What does a binder meet on this face of the target? It meets a mixed surface. Phenylalanines on the strands and loops offer flat, greasy rings, and a proline-rich loop lies beside them. Lysines, an arginine and a few acids sit close by. A binder has to cover the greasy part with well-fitting side chains, and it also has to answer the charges and the exposed backbone around it.

What are the two partners? The target is a glutamine amidotransferase type-2 domain-containing protein from Kosmotoga, and the sequence shown may be one domain of it. The binder is a nanobody, a single antibody domain that makes most of its contacts through three loops, CDR1 to CDR3. Everything here, structures and outcomes alike, is computed by a prediction model; no assay has measured any of it. Residues are numbered sequentially along each chain shown, not by an antibody scheme.

Target sequence: MCRMLAVKSETLTDPGLYFLALKRMAEKGLRSPHGDGFGFAYSTGNEYGVFKSLKHIWDYAPPFMEINLGIFHARKASPGYALNLHHVHPFVSEICPKTWLFAHNGTIHGIKTEGIIDSQYFFKIILEELMNNSPESALLEAAKKIENERKFSSLTCILSDLENIWVMKYCAEDTDKLHTLFYMEQEDVKIISSEPIDRYVDGGNIKNLRELNNREVIKI
Starting binder sequence: QVQLVESGGGLVQAGGTLKLSCAASGSSISTYGLAWYRQAPGKQRELVASIVTRTYNDYADSVKGRFTISKDNAENTLYLRMNSLKPEDTAVYYCKAELYPNFEILEYWGQGTQVTVSS

Predicted structure:
């Protein structure tokens, strides 16, 4: 069970406040601490980057940069798993001509594929569905395939093609509070987060705060 | 590569004030994530303060209201003003610059400056 956050803005914005929100959420939020590594992926429209670390997110200062799009993930590994940098979210795939970014919060049981974790397996299924479907349909179809074959806690995820963000809440139980997502806005920034950010940072007025419904997909 | 040199530490009585400086060379600090850390004897290094945005800074709970982080891009220097110092603030203070190139987090540390607060 992890903490994650995504932002999108039509104008370049500084991700520092949103990084700080996730950092505080991971350190002091629901089911904290989430200190088994973190990742940050971003786009400026012309470039993208992905950063990962196995150190605690609260050991780092927020990045000082400008972005149009960002995906942040703070990991809490299940007990007994070795920590591995390539298992830290977000994941990237460069299927020509698109680059895809992906982050997942949840567990999928019974994955036996060598060298990858359940979230990377989920991403593979989504990439296959994207060949013939819109992103919204690809997310739902991938989730239905996994639901029909396996037990899971949550398939809640964030997907991006570097220009848009698609978000799906997909929990095994409708009452799941650990794998939910909230939509909110601050100025011209659209925000998706595991918990409302105004609990953690004072960045101005939050508007249109709502929790996603189970099985809901939105594009921001 | 950025090189960082801290100064301004020393011995001070409880309730006193110090201003730490972190002079940077080799690169402009304007593009780096910037923070102050400290390490007391026998303890892990901890984050004390960080620059978050142009108008917002973050502080450890133990120093809120007493410490102020700031930077001067023209002087290429990061600062930490420490007011109302307590014996538990005794530590080596380090500045850190972070850069986020593609697929990496590059960290640059100063050598540290000792702050000792007597009761």
């Amino acid at each position: 069970m992890c903490r994650m956050l995504a932002v999108k803005s039509e104008t370049l914005t500084d991700p520092g406040l949103y990084f700080l929100a996730l950092k505080r959420m991971a350190e002091k939020g629901l089911r904290s601490p989430h200190g088994d590594g973190f990742g940050f992926a971003y786009s400026t429209g012309n470039e993208y980057g992905v950063f990962k670390s196995l150190k605690h997110i609260w050991d780092y200062a927020p990045p000082f940069m400008e972005i149009n799009l960002g995906i942040f993930h703070a990991r809490k590994a299940s007990p007994g798993y070795a920590l591995n940098l390539h298992h830290v979210h977000p994941f990237v795939s460069e299927i020509c001509p698109k680059t895809w970014l992906f982050a997942h919060n949840g567990t999928i049981h019974g994955i036996k594929t060598e060298g990858i974790i359940d979230s990377q397996y989920f991403f593979k299924i989504i990439l296959e569905e994207l060949m013939n479907n819109s992103p919204e349909s690809a997310l739902l179809e991938a989730a239905k395939k996994i639901e029909n074959e396996r037990k899971f806690s949550s398939l809640t995820c964030i997907l991006s093609d570097l220009e848009n963000i698609w978000v799906m809440k997909y929990c095994a139980e409708d009452t799941d509070k650990l794998h939910t997502l909230f939509y909110m806005e601050q100025e011209d920034v659209k925000i998706i987060s595991s918990e409302p950010i105004d609990r953690y940072v004072d960045g101005g007025n939050i508007k249109n705060l709502r929790e996603l419904n189970n099985r809901e997909v939105i594009k921001i | 590569q950025v090189q960082l040199v801290e100064s301004g530490g020393g011995l001070v009585q409880a309730g006193g004030t110090l201003k730490l400086s972190c002079a940077a060379s080799g690169s402009s600090i304007s593009t780096y994530g910037l923070a102050w850390y400290r390490q007391a004897p026998g303890k892990q290094r901890e984050l004390v303060a960080s620059i978050v945005t142009r108008t917002y800074n973050d502080y450890a709970d133990s120093v809120k209201g007493r410490f102020t982080i700031s930077k001067d891009n023209a002087e290429n220097t990061l600062y930490l003003r420490m007011n109302s110092l307590k014996p538990e603030d005794t530590a080596v203070y380090y500045c850190k610059a972070e850069l986020y190139p593609n697929f990496e987090i590059l960290e640059y540390w100063g050598q540290g400056t000792q702050v000792t607060v007597s009761s």

Where does the starting binder sit? In its predicted pose, CDR3 does much of the work. Binder Tyr100 and Ile105 pack on the target's Phe51, with Pro63, Phe38 and Tyr60 nearby. Binder Glu98 hydrogen-bonds through its side chain to the backbone of target Ala61, and Glu107 pairs with target Lys55. In CDR2, Val52 and Tyr56 lie on the target helix at Leu20, while Asp58 faces target Lys23 and Arg24. This design is the first reference. Each variant below is compared with the reference of the moment, which changes only when a variant replaces it.

### P101A

What happens when the rigid proline at CDR3 position 101 becomes a small alanine?

The variant ranks higher and becomes the new reference, so Ala101 is carried forward. The residue itself explains little, since both Pro101 and Ala101 only graze target Phe51. The changes are at its neighbors: Glu98 now also packs on Ala61 and Tyr100 on Phe40, while Tyr100 loses a side-chain hydrogen bond to the backbone of Ala61 and Phe103 loses a backbone pairing with Val50. Alanine restrains a loop less than proline does, which may let CDR3 settle differently.

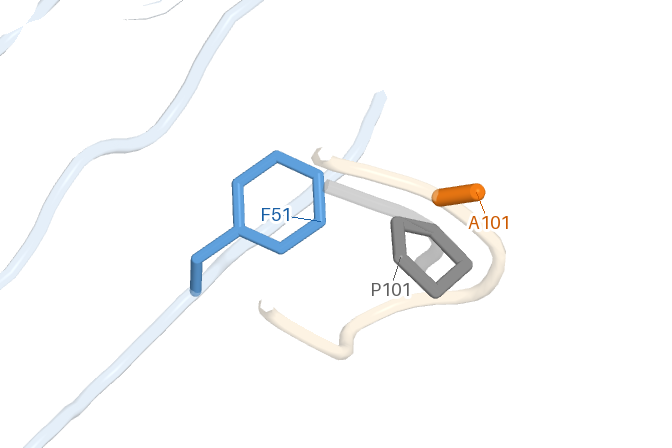
Close-up of P101A with target Phe51; the old side chain is gray, the new one orange and the target blue. The close-ups each come from a single predicted structure, whose polar contacts are dashed; the text goes by what most predictions agree on, which may be fewer bonds.

### Y100M

Can a flexible, greasy methionine stand in for the aromatic tyrosine at CDR3 position 100?

This variant ranks lower, and the reference stays. The contacts do not say why: Met100 packs on the same three target residues as Tyr100 did, namely Phe40, Phe51 and Pro63. Methionine does lack an aromatic ring, but the contact list alone cannot show whether that is the cause.

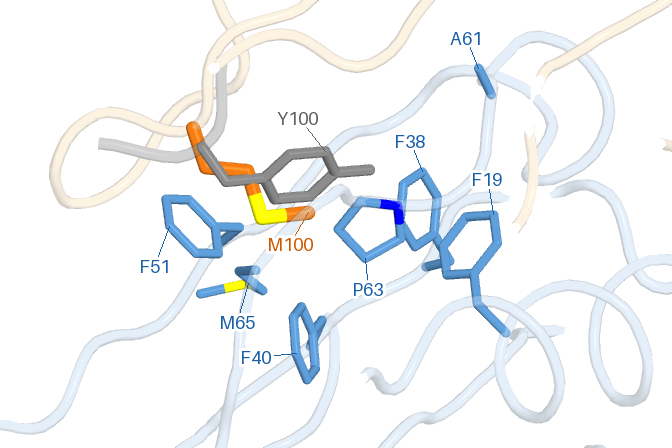
Close-up of Y100M with target Phe19, Phe38, Phe40, Phe51, Ala61, Pro63 and Met65.

### E98L with I105F

What if CDR3 becomes greasier at two places, with leucine for Glu98 and phenylalanine for Ile105?

The pair is predicted to bind worse than the reference, so neither edit is kept. Leu98 still packs on target Tyr60, but it loses its contact with Ala61 and the hydrogen bond to that residue's backbone. Phe105 keeps Phe38, Phe51 and Tyr60 and adds Phe40. Elsewhere, binder Lys96 lets go of the backbone of Asp59. A leucine side chain cannot hydrogen-bond, which may be part of the cost, though the two edits are not separated here.

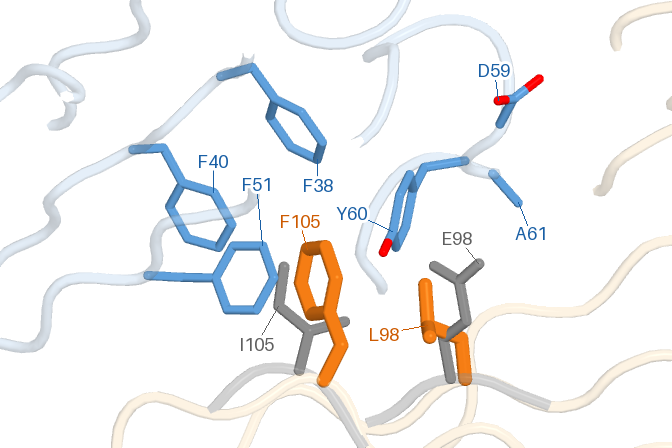
Close-up of E98L and I105F with target Phe38, Phe40, Phe51, Asp59, Tyr60 and Ala61.

### E98R with E104W

What if Glu98 swaps its negative charge for arginine's positive one, while Glu104, also in CDR3, becomes a large tryptophan?

The variant ranks far lower, and the reference is unchanged. The model no longer places the binder with any confidence, so there are no new contacts to interpret. In the reference, Glu98 packs on Tyr60 and Ala61 and bonds to the backbone of Ala61, whereas Glu104 only grazes Phe51. Reversing the charge at 98, on a face that already carries lysines and an arginine, is a plausible problem, but the tryptophan could be to blame as well.

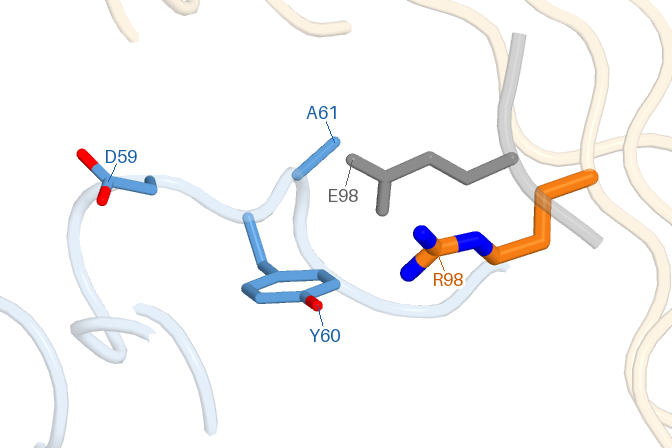
Close-up of E98R with target Asp59, Tyr60 and Ala61.

### L34M

Does it matter whether CDR1 position 34 holds leucine or methionine?

Hardly, by this prediction: the variant ranks level with the reference, which stays. Leu34 has only a slight contact with target Ala61, and Met34 has no steady one. Tyr100 regains its side-chain hydrogen bond to the backbone of Ala61, with no visible benefit to the ranking. The two residues are both greasy and similar in size, which probably makes them interchangeable at a place that does so little.

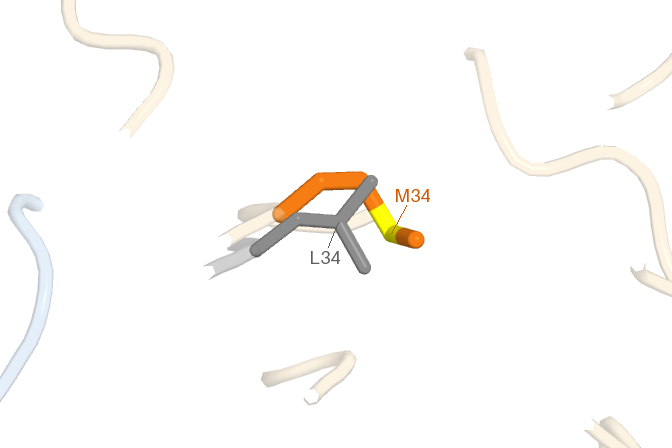
Close-up of L34M, with no target residue close enough to be drawn.

### Y32F with Y100L

What if two tyrosines change together, Tyr32 in CDR1 to phenylalanine and Tyr100 in CDR3 to leucine?

Together they rank lower than the reference, and neither is carried forward. Position 32 looks much the same, since tyrosine and phenylalanine both just brush target Phe64. Position 100 changes more: Leu100 keeps Phe51 but loses Phe40 and Pro63. Leucine is smaller than tyrosine and may simply cover less of the greasy surface. That points toward position 100, though the pair cannot prove it.

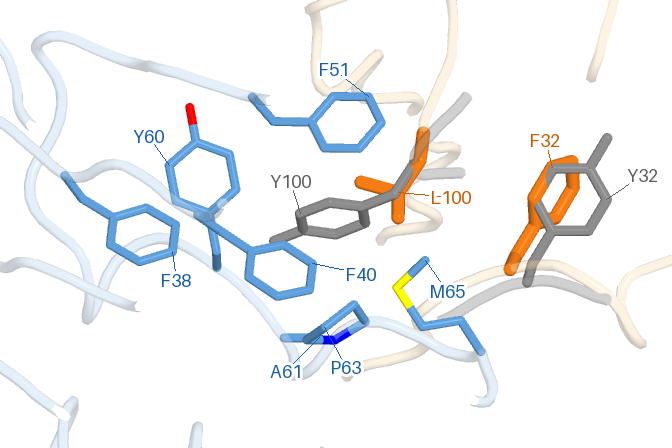
Close-up of Y32F and Y100L with target Phe38, Phe40, Phe51, Tyr60, Ala61, Pro63 and Met65.

### K96E with F103N

What if CDR3 takes a charge reversal at Lys96 and trades the greasy Phe103 for a polar asparagine?

The outcome is about even, and the reference stays. Lys96 had a side-chain hydrogen bond to the backbone of target Asp59; Glu96 merely brushes Ala61. Phe103 had packed on Gly49 and Val50, while Asn103 instead hydrogen-bonds through its side chain to the backbone of Val50. That new polar contact may make up for the lost packing, but only the sum of the two edits is visible.

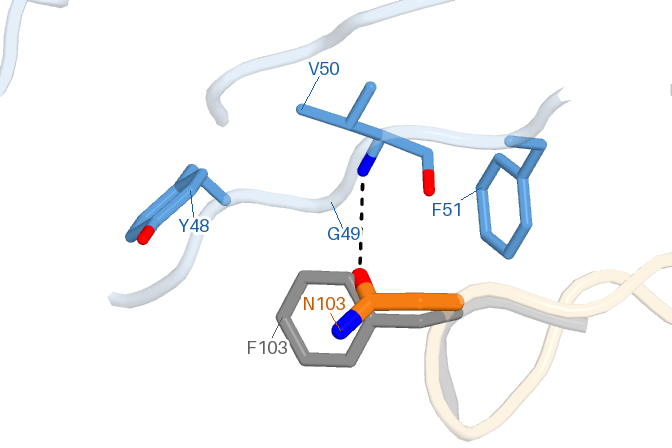
Close-up of F103N with target Tyr48, Gly49, Val50 and Phe51.

### F103M

And if Phe103 alone becomes methionine?

No real difference in predicted binding appears, and the reference is kept. Met103 still packs on target Val50 but gives up Gly49, while Tyr100 gains a side-chain hydrogen bond to the backbone of Ala61. Methionine is greasy like phenylalanine, so it probably preserves enough of the contact with Val50.

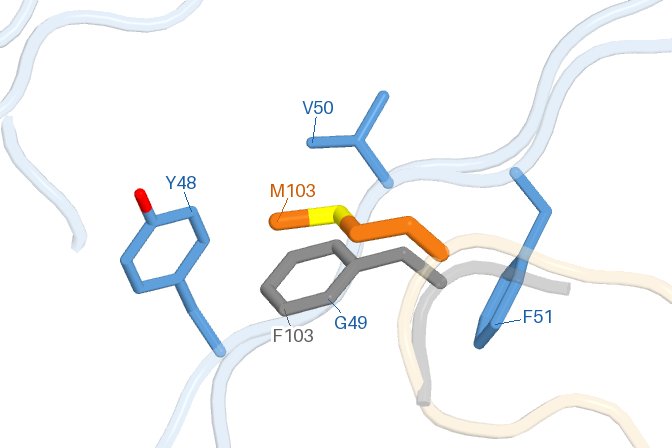
Close-up of F103M with target Tyr48, Gly49, Val50 and Phe51.

### Y100P with I105V

What if Tyr100 becomes a proline and Ile105 is trimmed to valine, both in CDR3?

The variant is predicted to bind far worse, and the reference holds. The model finds no placement it trusts, so the new side chains have no contacts to report. What is at stake is clear from the reference: Tyr100 packs on Phe40, Phe51 and Pro63, and Ile105 on Phe38, Phe51 and Tyr60. Proline is small and stiffens the chain, so it is the likelier culprit, but valine's share is unknown.

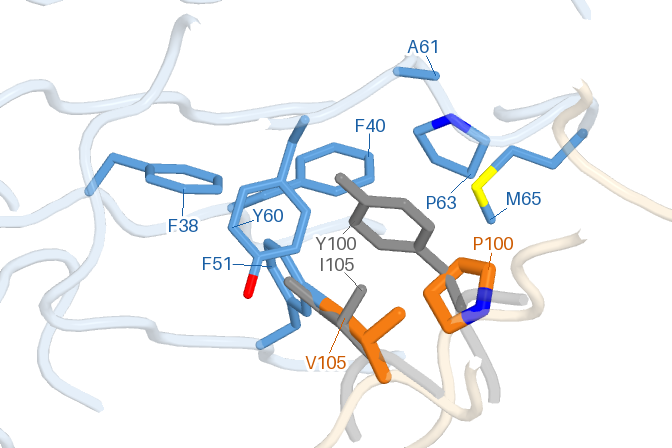
Close-up of Y100P and I105V with target Phe38, Phe40, Phe51, Tyr60, Ala61, Pro63 and Met65.

### T31N with Y32M

What do asparagine at position 31 and methionine at position 32 do for CDR1?

This variant ranks far higher and becomes the new reference, carrying Asn31 and Met32 forward alongside Ala101. The edited residues do not explain the size of the gain, because both positions only graze target Phe64 before and after. Two other binder residues, Ile51 in CDR2 and Lys71 in the framework, now pack on Phe64. Better coverage of that exposed ring fits the result, but the credit belongs to the pair, not to either edit.

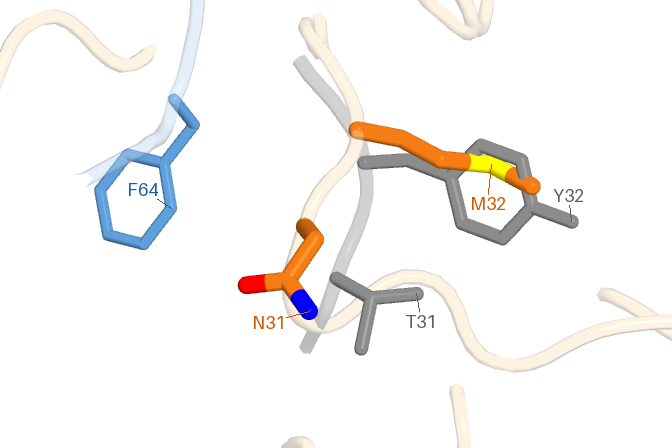
Close-up of T31N and Y32M with target Phe64.

### D58E with I105T

What if the acid at CDR2 position 58 grows by one carbon, and Ile105 in CDR3 becomes the more polar threonine?

The pair ranks far lower, leaving the reference in place. Position 58 looks no poorer: Glu58 still packs on target Leu20 and pairs with both Lys23 and Arg24, where Asp58 pairs with Arg24 alone. Thr105 keeps Phe51 and Tyr60 but loses Phe38. Further off, Lys71 leaves Phe64, Tyr100 leaves Met65 and Glu107 loses its salt bridge with Lys55, although CDR3 gains two hydrogen bonds with Val50. Threonine is a weaker match than isoleucine for greasy rings, which may matter here, but the edits remain unseparated.

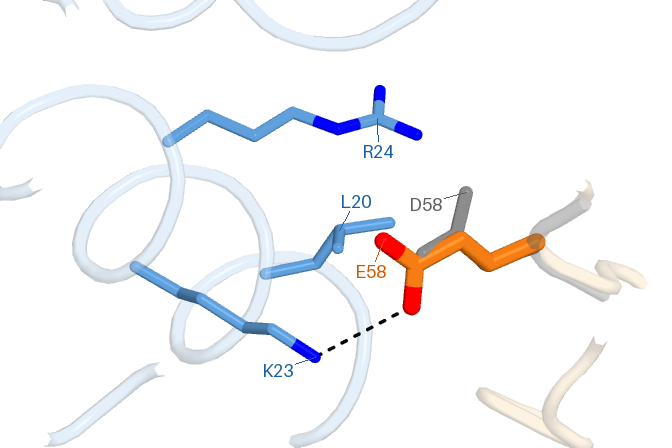
Close-up of D58E with target Leu20, Lys23 and Arg24.

### Y100R

Could a long, charged arginine replace Tyr100?

It comes out roughly level with the reference, which is not replaced. Arg100 still packs on target Phe51 and Pro63 but drops Phe40 and Met65. Arginine's flat, charged end can stack on aromatic rings, which may be how it holds its place with fewer partners.

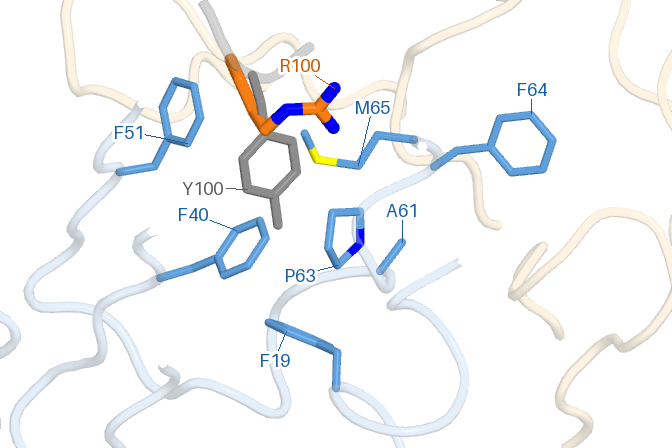
Close-up of Y100R with target Phe19, Phe40, Phe51, Ala61, Pro63, Phe64 and Met65.

### K96S with A101P

What if Lys96 shrinks to serine while position 101 goes back to proline?

The variant ranks far lower, and Lys96 and Ala101 both stay. The model again has no dependable placement to offer. Lys96 had been bonded through its side chain to the backbone of target Asp59, and Ala101 had only grazed Phe51. Losing the lysine's bond is a weak explanation by itself, since K96E lost it too, alongside F103N, and ranked level. The cause stays open.

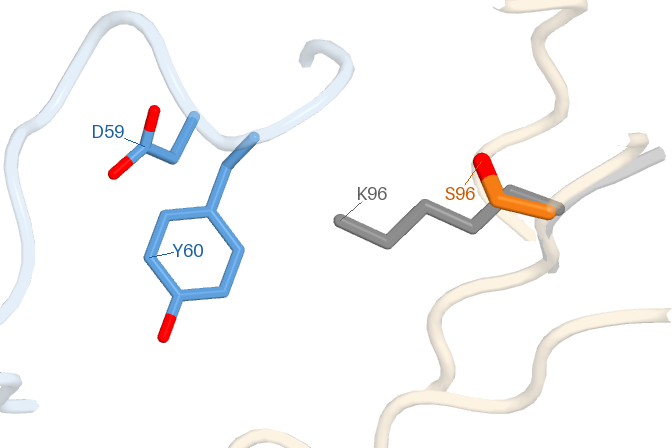
Close-up of K96S with target Asp59 and Tyr60.

### G33L

Is there room for a leucine at CDR1 position 33, where glycine has no side chain at all?

Apparently not: the variant is predicted to bind far worse, and the reference remains. The binder also takes up a different pose. Gly33 lies lightly against target Ala61 and Pro62, whereas Leu33 barely reaches Arg24. The likely reason is size, with the added bulk keeping the binder from settling as before.

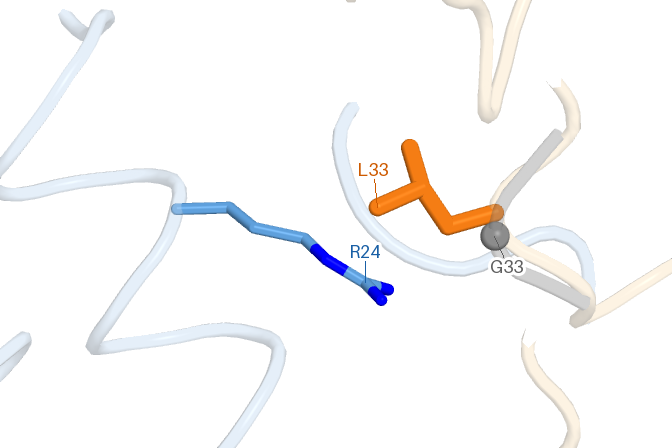
Close-up of G33L with target Arg24, the old binder laid onto the new pose.

### N31I

Would a greasy isoleucine at CDR1 position 31 suit the nearby phenylalanine better than asparagine does?

The prediction says no; this variant ranks lower and Asn31 stays. Ile31 touches target Phe64 as lightly as Asn31 did. The losses are around it: Ile51 and Lys71 no longer pack on Phe64, and Arg54 gives up its salt bridge with Glu66. Isoleucine cannot hydrogen-bond through its side chain, so a polar residue may be preferred here.

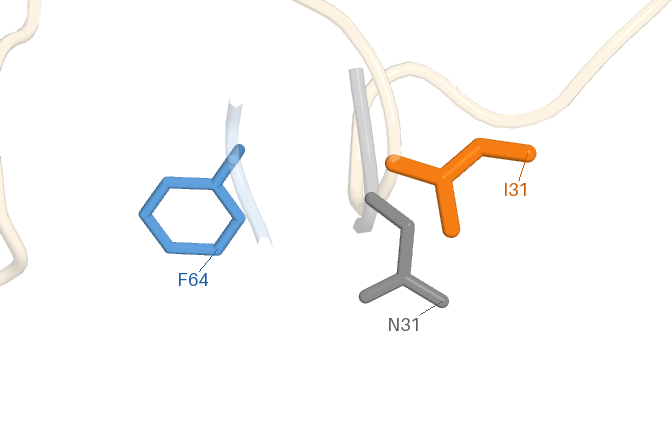
Close-up of N31I with target Phe64.

### T53M

What if the small threonine at CDR2 position 53 is replaced by a longer, greasy methionine?

The variant ranks far lower, and the reference keeps Thr53. Thr53 packs on target Asp14 and Gly16, but Met53 shifts to Leu17, and neighboring Arg54 loses its salt bridge with Glu66. A bulky, nonpolar side chain is probably a poor match for the space beside a charged aspartate.

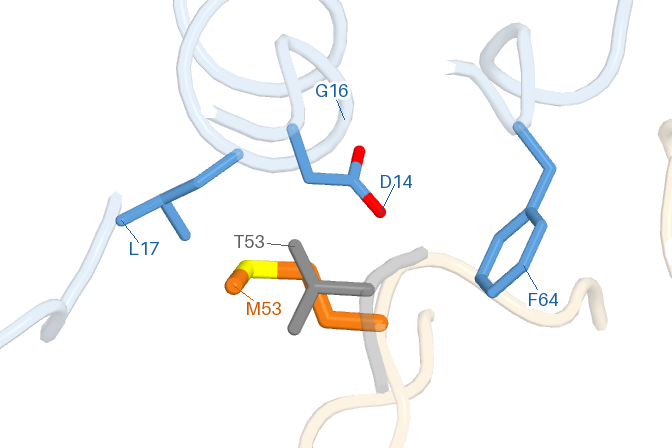
Close-up of T53M with target Asp14, Gly16, Leu17 and Phe64.

### E98D

What if the acid at CDR3 position 98 keeps its charge but loses one carbon?

The shorter acid ranks higher and gives a new reference, with Asp98 joining Asn31, Met32 and Ala101. Asp98 still packs on target Tyr60 and keeps the side-chain hydrogen bond to the backbone of Ala61, though it no longer packs on Ala61 itself. Around it, Asn31 gains a backbone pairing with Phe64 and Tyr100 reaches Pro62, while Val52 leaves Pro62 and Tyr100 leaves Met65. The shorter side chain may simply fit better while doing the same polar job.

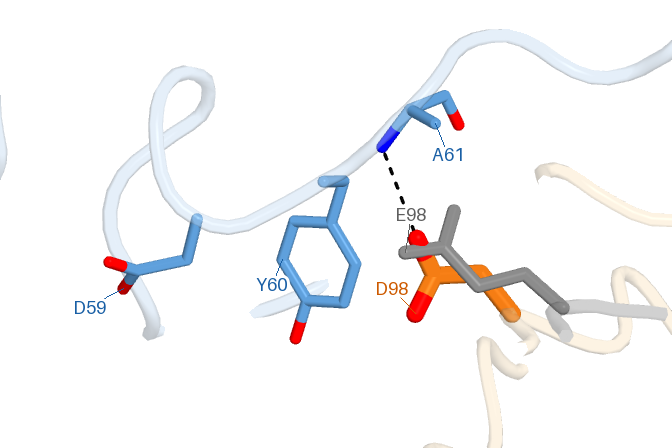
Close-up of E98D with target Asp59, Tyr60 and Ala61.

### N31T with A101P

What if positions 31 and 101 both return to their starting residues, threonine and proline?

The ranking barely moves, so the reference stays as it is. Thr31 keeps the backbone pairing with target Phe64, which does not depend on the side chain. Pro101 lightly touches Val50 and Phe51, and Phe103 regains a backbone pairing with Val50. Threonine is polar like asparagine, which may be why it serves as well here.

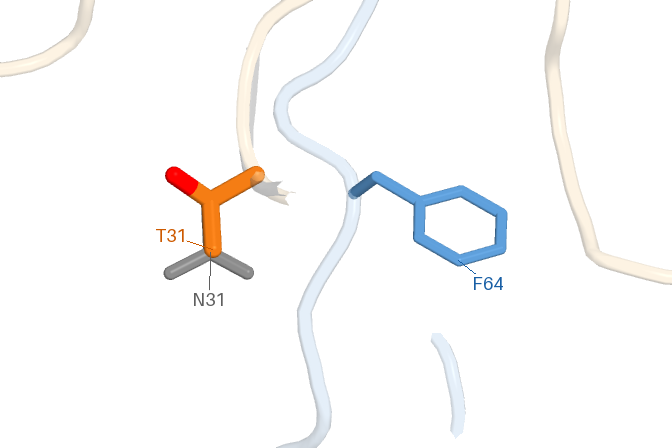
Close-up of N31T with target Phe64.

### The final design

Which design stands at the end? It is the E98D variant, which carries T31N, Y32M, E98D and P101A. It ranks far higher than the starting binder, and its interface is predicted with confidence.

Final binder sequence: QVQLVESGGGLVQAGGTLKLSCAASGSSISNMGLAWYRQAPGKQRELVASIVTRTYNDYADSVKGRFTISKDNAENTLYLRMNSLKPEDTAVYYCKADLYANFEILEYWGQGTQVTVSS

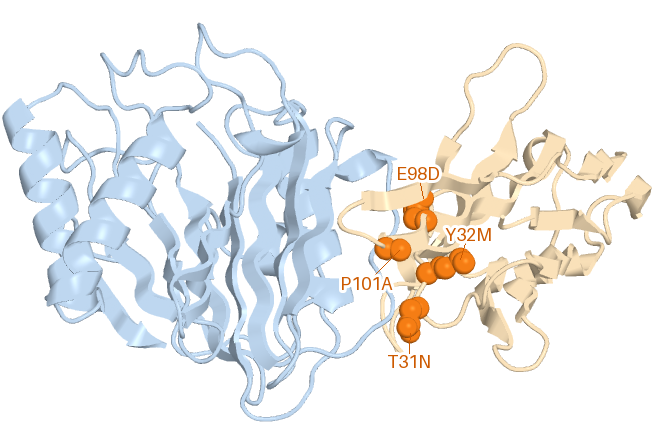
The whole final complex, with the target pale blue, the binder pale orange and the side chains that differ from the start as orange spheres.

### What this target wants

Which positions carry the interface, and what does each need? In CDR3, the predictions favor a short acid at 98, bonded to the backbone of Ala61. At 100 they favor tyrosine, with arginine a fair substitute and methionine worse. Isoleucine at 105 suits the rings of Phe38, Phe51 and Tyr60; phenylalanine, valine and threonine all ranked lower there, though always beside another edit.

What about the other loops? CDR1 does best with glycine at 33 and a polar residue at 31. Met32 arrived in a strongly improved pair, so its own share is unproven. In CDR2, threonine at 53 fits beside Asp14 and Gly16. Asp58 and Arg54 answer charges on the target, as Glu107 does in CDR3, but none of these three was tested alone.

Where is there freedom? Positions 34 and 103 accept methionine without loss. Alanine at 101 helped at first, yet proline later ranked level beside N31T. Position 96 is unresolved.

What should be avoided? The predictions count against bulk at 33 and 53 and a greasy side chain at 31. They also give reason for caution, though only from paired edits, about a positive or greasy residue at 98 and proline at 100.